# Fitting a nanobody to a LysR-family protein

An asparagine stands out on the target, a LysR-family regulatory helix-turn-helix protein from an unclassified Variovorax. The starting nanobody's third binding loop, CDR3, surrounds it with nonpolar side chains and backbone hydrogen bonds. All structures and binding effects described here come from computation, and none has been measured.

Target sequence: MHQMNSMDMNLLAALDALLSTGSVSAAAERMHLSAPAMSHTLARIREALGDSVLVRAGRKLIPTPRAQAMREPLRRLMADALLLM

Starting nanobody: QVQLQESGGGLVQAGDSLRLSCAASGRTFGISVMGWFRQAPGKEREFVAASTGSTYYADSVKGRFTISRNNAKNTVYLQMNSLKPEDTAVYYCVALEFELGASGDSGSSGKYWGQGTQVTVSS

Folding the sequences together gives this model.
Amino acid sequence: MHQMNSMDMNLLAALDALLSTGSVSAAAERMHLSAPAMSHTLARIREALGDSVLVRAGRKLIPTPRAQAMREPLRRLMADALLLM
Amino acid sequence: QVQLQESGGGLVQAGDSLRLSCAASGRTFGISVMGWFRQAPGKEREFVAASTGSTYYADSVKGRFTISRNNAKNTVYLQMNSLKPEDTAVYYCVALEFELGASGDSGSSGKYWGQGTQVTVSS
């Protein structure tokens, strides 16, 4: 069991949903969560990474430079999880 | 529970193509990864391909096999071209799911396998 604010695979899957959709509500739907629950999840991710992850740009959310750089490594990690788990 | 159903297997000649399909049903939200493994007689089950938004392949199938995914239908496909007798195996669809608790805290994970579909490639 990880300490508070640590990243586990479930949080990483949520991060993948957030980055893939660019939308808290769309990511919430994908993860079968309410929008408030996904907002809480995003807050946990932000705290664990020390990064905003998604920021408002007009009517859309866009990834920060760090979050953008994480997209392909995260997709690779999810593929490796299939092999390892 | 997630259920996976493969289709499209069969007997073909070396050099032929086949397309496998795998449909996921049940509680399919939270599926993060779908992919394919295969098992030849007397051998261990081995990784073939995975789709996570990007695609990944075992070295033995790169350039010949293509995985694709239709998220709206929760279906993954494996296009197998230039088939060889060494590709003869039972092909299994696999899915990896991560769920969060209702509050958005860490929850559970699950890995699900289909029943398998036989692919036989004769010389």
């Amino acid at each position: 069991m990880h300490q508070m604010n640590s990243m586990d695979m479930n949080l990483l899957a949520a991060l993948d949903a957030l980055l893939s959709t660019g939308s808290v509500s769309a990511a919430a739907e994908r993860m079968h969560l309410s929008a408030p629950a996904m907002s809480h999840t995003l807050a946990r991710i932000r705290e664990a990474l020390g990064d905003s992850v998604l920021v408002r740009a007009g009517r859309k959310l866009i990834p920060t430079p760090r979050a953008q750089a994480m997209r392909e490594p995260l997709r690779r990690l999810m593929a490796d999880a299939l092999l390892l788990m | 529970q997630v259920q996976l159903q493969e289709s499209g297997g069969g007997l073909v000649q070396a050099g032929d193509s086949l397309r496998l399909s795998c449909a996921a049903s049940g509680r399919t939200f939270g599926i993060s990864v779908m992919g394919w493994f295969r098992q030849a007689p007397g051998k261990e089950r081995e990784f073939v391909a995975a789709s996570t938004g990007s695609t990944y392949y075992a070295d033995s199938v790169k350039g010949r096999f293509t995985i694709s995914r239709n998220n709206a239908k929760n279906t993954v496909y494996l296009q197998m071209n230039s088939l060889k007798p060494e590709d003869t195996a039972v092909y299994y669809c696999v899915a990896l799911e991560f769920e969060l608790g209702a509050s958005g805290d860490s929850g559970s994970s699950g890995k699900y396998w289909g029943q398998g579909t036989q692919v036989t490639v004769s010389s």

Numbering runs sequentially along each chain, so the asparagine is target Asn10. Elsewhere, the binder's CDR1 meets target His32, while CDR2 and the framework lie along the target's C-terminal helix. Each variant is built on the baseline, the best design so far, and compared with it.

## The CDR3 backbone and the CDR2 edge

What does G104Y+S108Q, which enlarges two CDR3 residues, do?

Prediction: Computed binding drops sharply, and the starting design remains the baseline. There, the Gly104 backbone hydrogen-bonds to target Thr41 and Arg44, and the Ser108 backbone to target Asn10. The variant cannot be placed reliably. Tyrosine may crowd a closely fitted turn, but either mutation could be responsible.

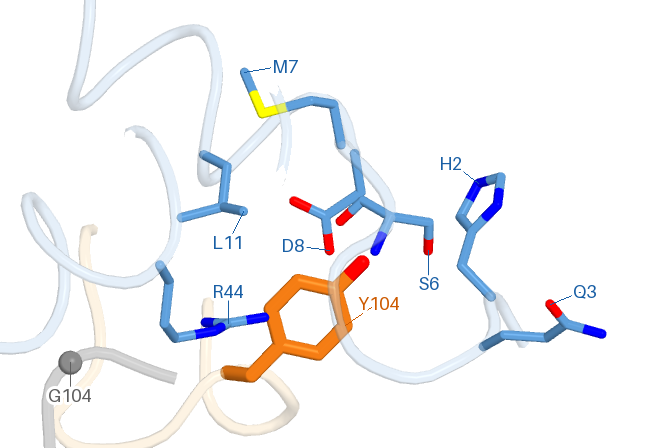
G104Y overlaid on the earlier pose, with the old residue gray, the new one orange, and target residues including Asp8, Leu11 and Arg44 blue. In every panel, a dashed line is a polar contact in that particular model; the text follows the consensus of the predictions, so the two can differ.

How does F29Y+Y56V, spanning CDR1 and CDR2, compare?

Prediction: It is a poorer predicted binder and is set aside. Tyr29 rests against target His32 as phenylalanine does. Val56 still touches target Arg75 and Ala79, but lacks tyrosine's hydrogen bonds to target Glu72 and the Arg76 backbone. Binder Thr52 and Ser54 also lose hydrogen bonds, though Thr55 gains one. The short, nonpolar valine seems the likelier cause.

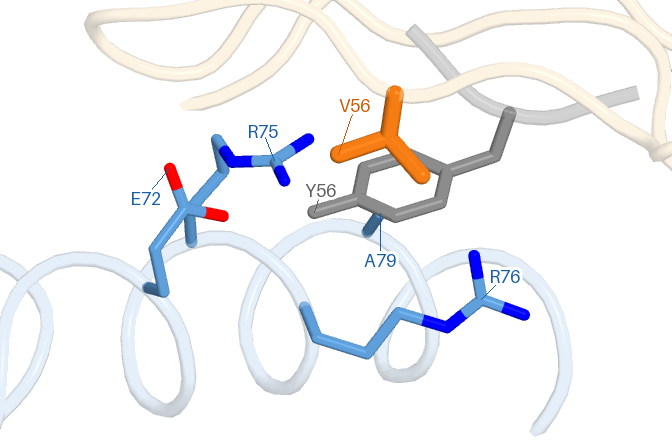
Y56V beside target Glu72, Arg75, Arg76 and Ala79.

What if CDR2 takes two lysines, G53K+Y56K?

Prediction: The pair is expected to hurt, so the baseline stands. Lys56 forms a salt bridge with target Asp80, but gives up tyrosine's contacts with target Glu72, Arg75 and Arg76. Lys53 lies against target Arg75, which glycine only grazes, and approaches the positive target Arg30. Repulsion and the missing ring may outweigh the new bridge.

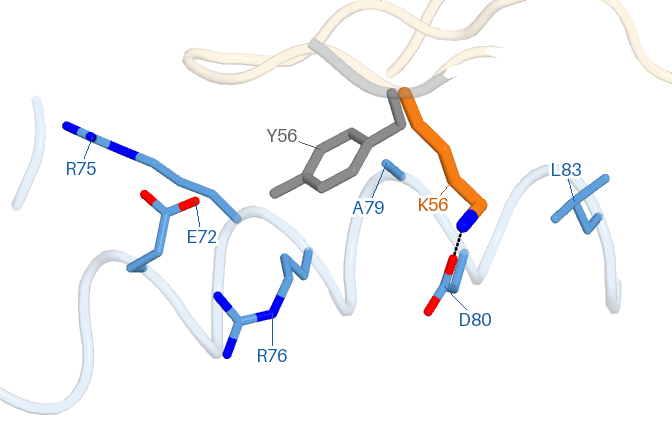
Y56K with target Glu72, Arg75, Arg76, Ala79, Asp80 and Leu83.

What follows from T52F+G107T, in CDR2 and CDR3?

Prediction: This is a much poorer predicted binder and is dropped. In the baseline, Thr52 hydrogen-bonds to the backbone of target Arg75 and nestles against target Met78 and Ala79, while Gly107 skims target Asn10. No dependable pose emerges for the variant. Phenylalanine lacks the hydroxyl and may be too bulky, though threonine could also strain CDR3.

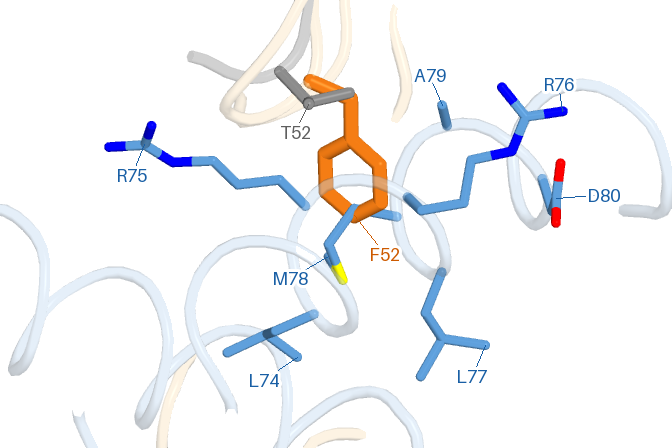
T52F overlaid on the earlier pose, near target Arg75, Met78 and Ala79.

## CDR3 and CDR1 around target Asn10 and His32

How does the single CDR3 mutation E99L fare?

Prediction: Computed binding goes up, and E99L enters the baseline. Glutamate and leucine make the same backbone hydrogen bond to target Asn10, so the contacts do not explain the gain. One possibility is that an unpaired charge is costly between the binder's nonpolar Phe98 and Leu100.

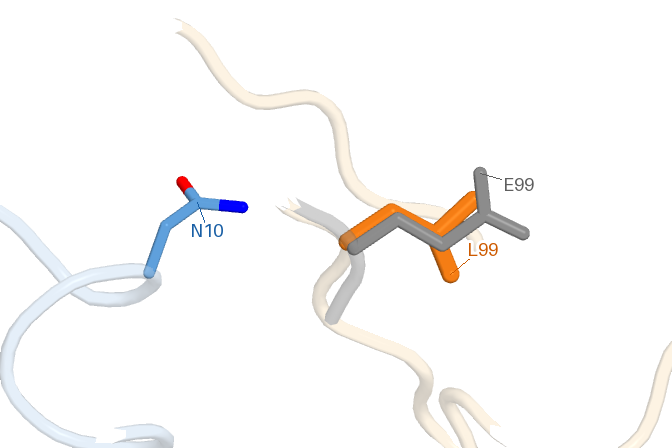
E99L next to target Asn10.

What comes of F29G+A102P, removing a CDR1 ring and adding a CDR3 proline?

Prediction: Computed binding is essentially unchanged, and neither mutation is kept. Gly29 replaces the ring's contact with target His32 by a backbone hydrogen bond. Pro102, like alanine, only brushes target Leu33 and Ala37, and binder Leu100 loses touch with target Met31. Gains and losses may roughly cancel.

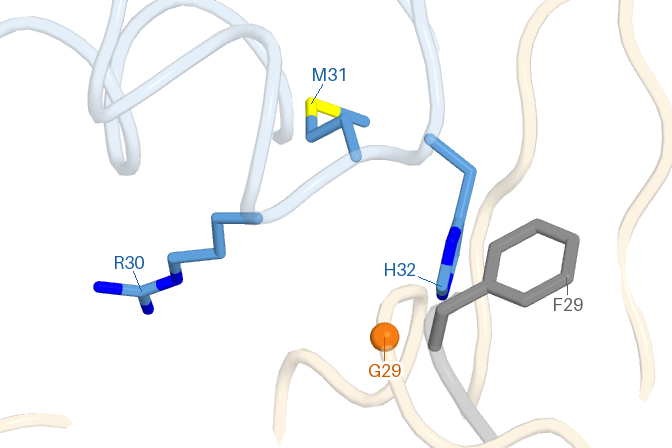
F29G beside target Arg30, Met31 and His32.

What happens with a different CDR3 partner, in F29G+D105G?

Prediction: This combination is expected to hurt and is not adopted. Gly29 again bonds to target His32, and binder Arg27 and Gly30 gain contacts nearby. However, Gly105 loses aspartate's backbone hydrogen bond to target Arg44, and binder Gly104 releases target Thr41. Since the previous variant tolerates F29G, suspicion falls on D105G, which may loosen the turn.

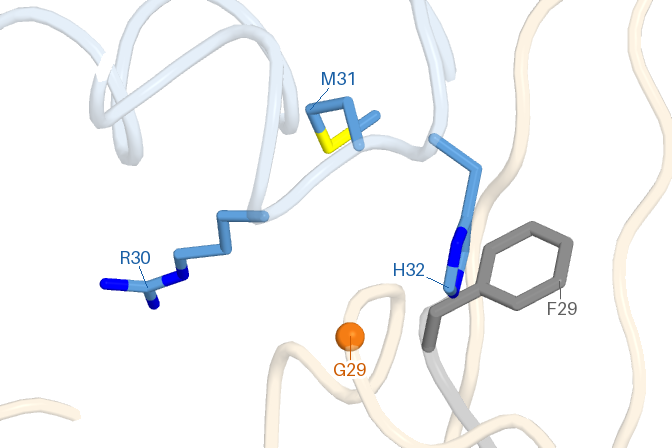
F29G near target Arg30, Met31 and His32.

What if two CDR3 alanines grow, in A95I+A102M?

Prediction: Computed binding falls steeply, so both alanines stay. Ala95 only grazes target Leu82, and Ala102 target Leu33 and Ala37. The variant has no trustworthy placement. Light contact need not mean spare room, and either larger side chain could displace the loop.

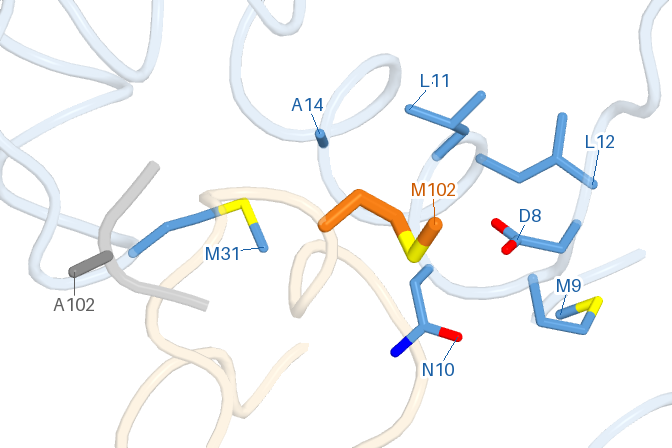
A102M overlaid on the earlier pose, near target Asn10, Leu11, Ala14 and Met31.

How do the polar replacements F29S+A102E affect CDR1 and CDR3?

Prediction: Computed binding goes down, leaving the baseline as it is. Ser29 stays against target His32 and adds a hydrogen bond, while Glu102 remains as marginal to target Leu33 and Ala37 as alanine. Binder Asp105 loses its backbone bond to target Arg44. The added negative charge might unsettle CDR3, but its effect is not isolated.

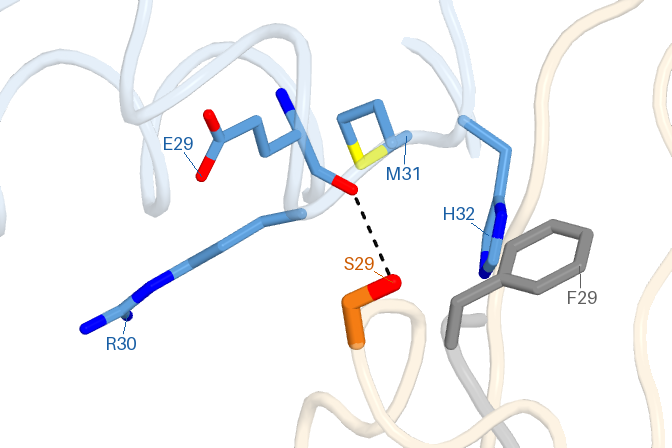
F29S beside target Glu29, Arg30, Met31 and His32.

What about F29D+S32F, both in CDR1?

Prediction: The pair is expected to hurt badly and is discarded. In the baseline, binder Phe29 leans on target His32, and binder Ser32 skims target Ala13 and Met78. The variant's pose is too uncertain to read. Aspartate may be a poor substitute for the ring, or the new phenylalanine may not fit.

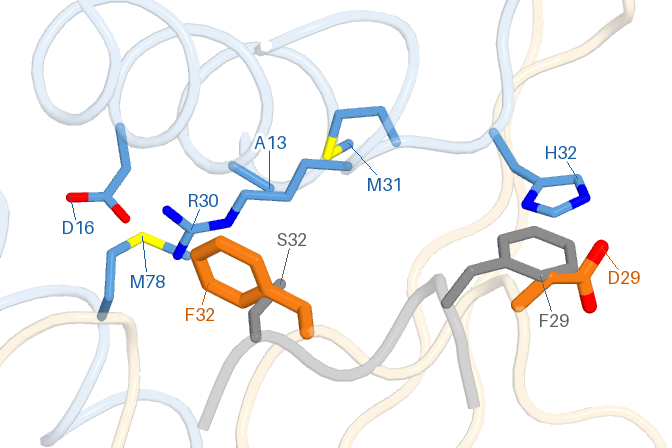
F29D+S32F with target Ala13, Asp16, His32 and Met78.

## The loops along the target's helices

What results from T55A+S106P, in CDR2 and CDR3?

Prediction: This is a better predicted binder, and both mutations join E99L in the baseline. Ser106 only grazes target Arg44, whereas proline settles against target Asp8, Asn10 and Leu11. Binder Asp105 gains a salt bridge to target Arg44, although the loop's backbone bonds to that arginine disappear. Binder Gly107 now bonds to target Asn10, and binder Phe29 reaches target Met31. Position 55 makes no lasting contact either way, so proline's packing and stiffness are the likelier, though unproven, explanation.

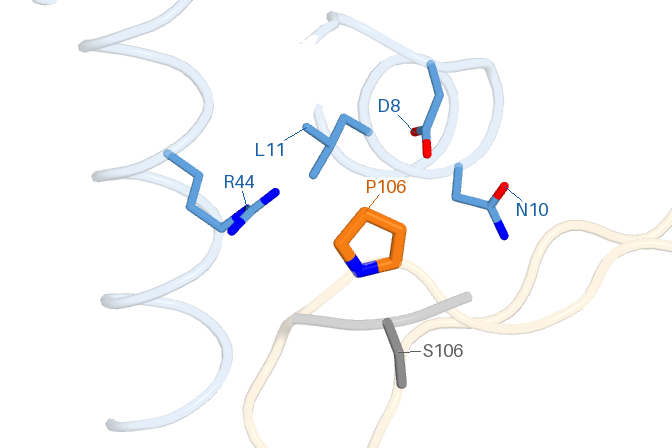
S106P with target Asp8, Asn10, Leu11 and Arg44.

How does G35L+S54A, in CDR1 and CDR2, perform?

Prediction: Computed binding goes far down, and the baseline holds. Gly35 lies just within reach of target Leu82, while Ser54 hydrogen-bonds to target Glu72 and touches target Arg75. No reliable complex emerges. Alanine cannot supply serine's hydroxyl, and leucine may crowd the binder's own core.

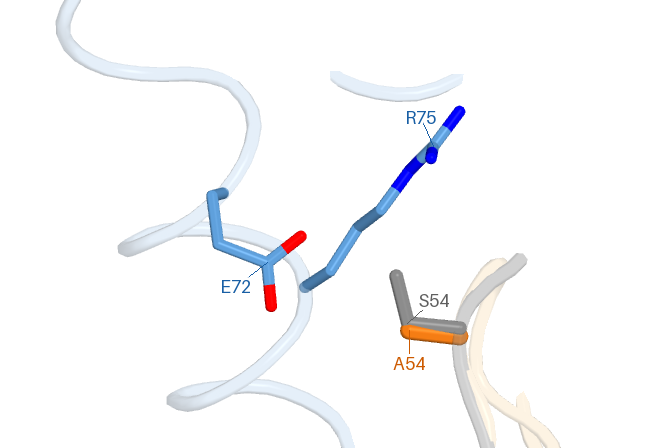
S54A overlaid on the earlier pose, beside target Glu72 and Arg75.

What does L100W+S108Q do within CDR3?

Prediction: It makes a far poorer predicted binder and is rejected. Trp100 keeps leucine's contacts with target Asn10, Ala14, Met31 and Leu33 but loses target Thr41. Gln108 lacks serine's backbone hydrogen bond to target Asn10, and contacts gained elsewhere do not compensate. Both variants carrying S108Q fare badly, but neither isolates it.

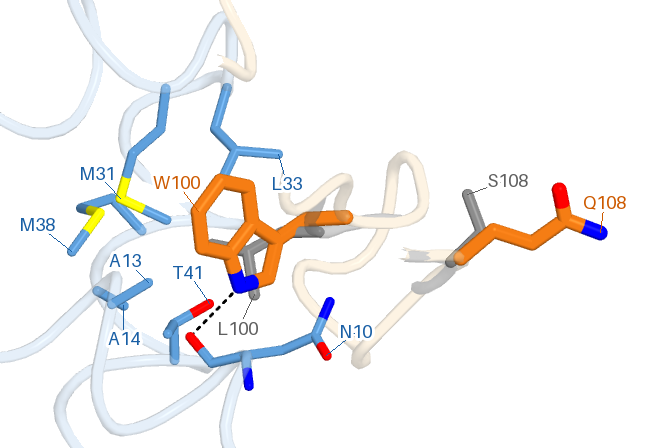
L100W+S108Q among target Asn10, Ala14, Met31, Leu33 and Thr41.

What happens when CDR1 and CDR3 change through F29G+E97Q?

Prediction: The pair is expected to help, and both are carried forward. Gly29 exchanges packing against target Met31 and His32 for a backbone hydrogen bond to that histidine. Binder Gly30 pairs its backbone with that of target Arg30, and framework Phe37 gains contact with target Leu83. Neither Glu97 nor Gln97 steadily touches the target. Since F29G brings no net gain with its earlier partners, removing the charge may contribute.

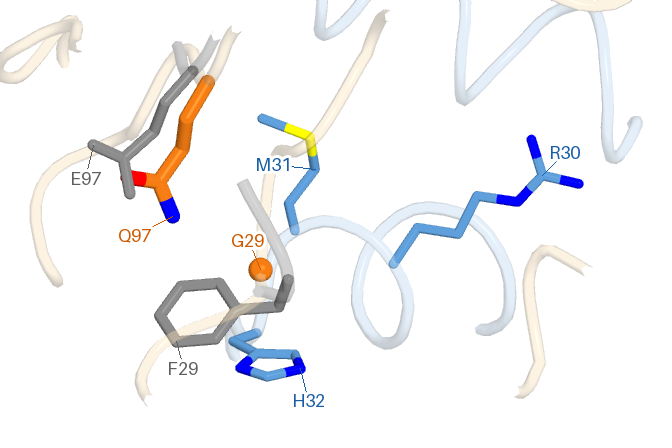
F29G+E97Q with target Arg30, Met31 and His32.

## The hydrophobic centre and its polar rim

How do lysines in CDR1 and CDR3, G30K+L99K, compare?

Prediction: Computed binding drops heavily, and neither is retained. Lys30 keeps the backbone bond to target Arg30 and adds a salt bridge to target Asp16, while Lys99 keeps the backbone bond to target Asn10. Yet binder Gly29 loses its bond to target His32, and binder Leu96 leaves target Met85. As with glutamate, a charge at position 99 may be costly.

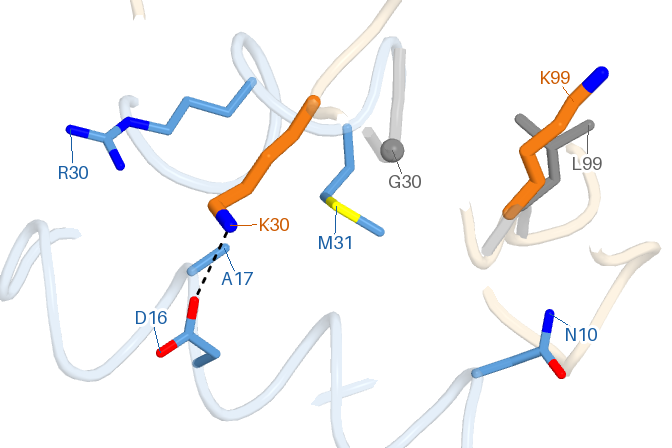
G30K+L99K with target Asn10, Asp16, Arg30 and Met31.

What if CDR3 loses one ring and gains another, in F98I+S109Y?

Prediction: The swap is expected to hurt greatly, so the baseline stays. Phe98 spans target Met9, Asn10, Ala13, Met78 and Met85, while isoleucine reaches only the first three. Tyr109 lies against target Met9 and Met85, where serine makes little contact, but binder Gly104 and Asp105 lose their bonds to target Thr41, His40 and Arg44. The ring at 98 may be needed to bridge the target's helices.

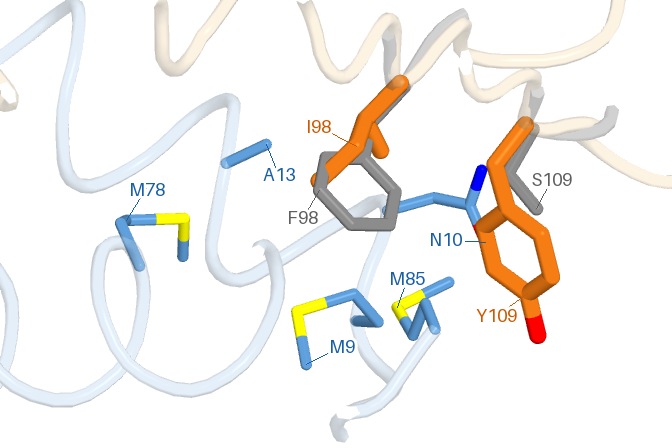
F98I+S109Y among target Met9, Asn10, Ala13, Met78 and Met85.

What follows when G29S+G53R replaces glycines in CDR1 and CDR2?

Prediction: The result is a much poorer predicted binder, and both glycines remain. Ser29 touches target His32 without glycine's backbone bond. Arg53 reaches target Ser20 but presses its charge against the positive target Arg75. Binder Gly30, Thr52 and Ser54 all lose hydrogen bonds. As with Lys53, repulsion is a plausible contributor.

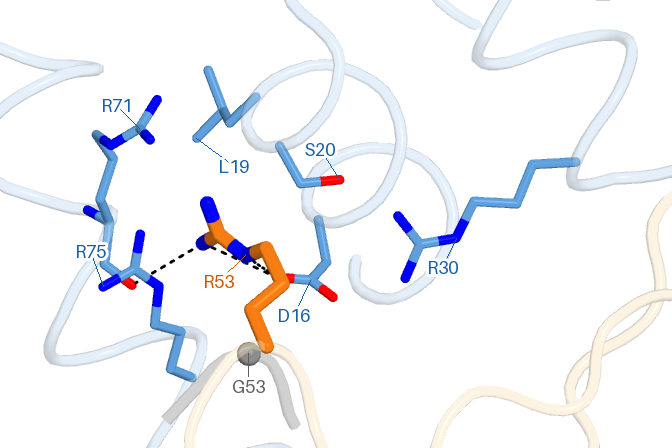
G53R near target Ser20, Arg30, Arg71 and Arg75.

How does the CDR3 turn respond to A102P+G104L?

Prediction: Computed binding goes down sharply, and the variant is dropped. Pro102 loses alanine's faint contacts, and Leu104 merely brushes target Arg44, without glycine's backbone bond to target Thr41. Binder Asp105 also lets go of target His40 and Arg44. A102P is tolerated in an earlier pairing, so bulk at 104 is the stronger suspect.

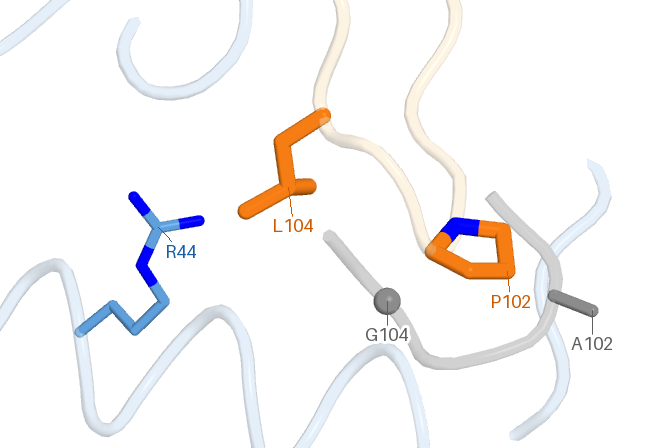
A102P+G104L near target Arg44, with the earlier binder overlaid on the new pose.

What do longer side chains in CDR2 and CDR3, S54Q+V94L, bring?

Prediction: They are expected to hurt and are not kept. Leu94 touches target Leu82 as valine does, but Gln54 loses serine's hydrogen bond to target Glu72. Binder Tyr56, Asp105 and Lys111 also lose hydrogen bonds. Position 54 may need a short polar side chain, though V94L could share the blame.

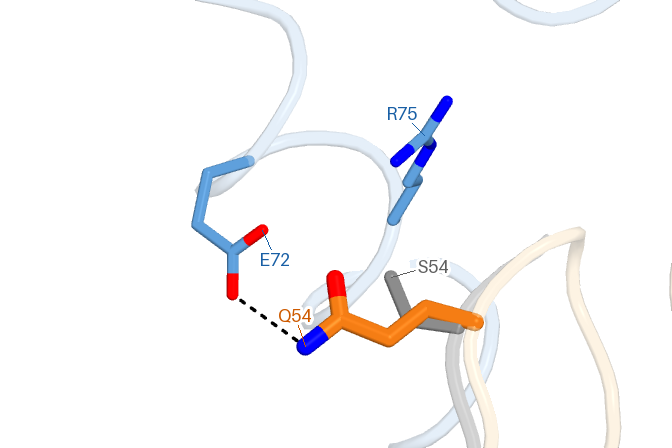
S54Q beside target Glu72 and Arg75.

## What this target wants

The best design carries F29G+T55A+E97Q+E99L+S106P. It is a far better predicted binder than the start, with a confidently modelled interface.

Final nanobody: QVQLQESGGGLVQAGDSLRLSCAASGRTGGISVMGWFRQAPGKEREFVAASTGSAYYADSVKGRFTISRNNAKNTVYLQMNSLKPEDTAVYYCVALQFLLGASGDPGSSGKYWGQGTQVTVSS

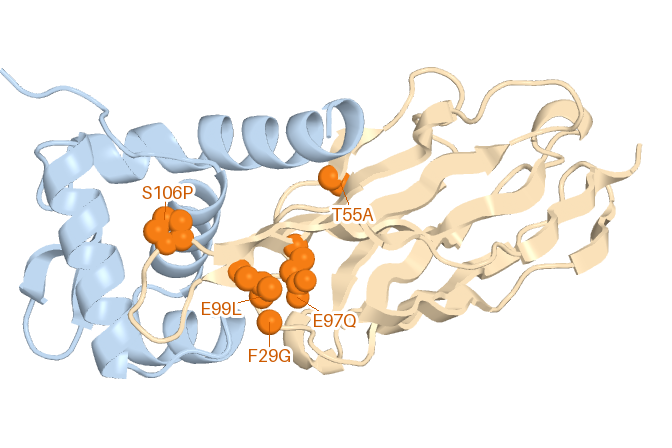
The final complex, with the target pale blue, the binder pale orange, and side chains that differ from the start as orange spheres.

The predictions favor a nonpolar centre. Binder Phe98 bridges target Met9 and Met78, binder Leu100 meets target Met31 and Leu33, and binder Val33, Phe37, Phe47, Val94 and Leu96 cover the patch around target Leu82 and Leu83. Around target Asn10, they favor backbone hydrogen bonds from binder positions 99, 107 and 108, in a loop with proline at 106 and uncharged residues at 97 and 99.

At the rim, the favored binder keeps Gly104 against target Thr41, and Asp105 paired with target His40 and Arg44. Its hydroxyl-bearing Thr52, Ser54 and Tyr56 hold the target helix around Glu72 and Arg75, while its Gly29 and Gly30 offer backbone bonds to target His32 and Arg30.

The predictions disfavor positive charge at binder position 53, bulk at 52 or 104, glutamine at 108, and loss of the rings at 56 or 98. These lessons come from paired mutations, so each remains an inference. A new salt bridge is not enough when established contacts are lost alongside it.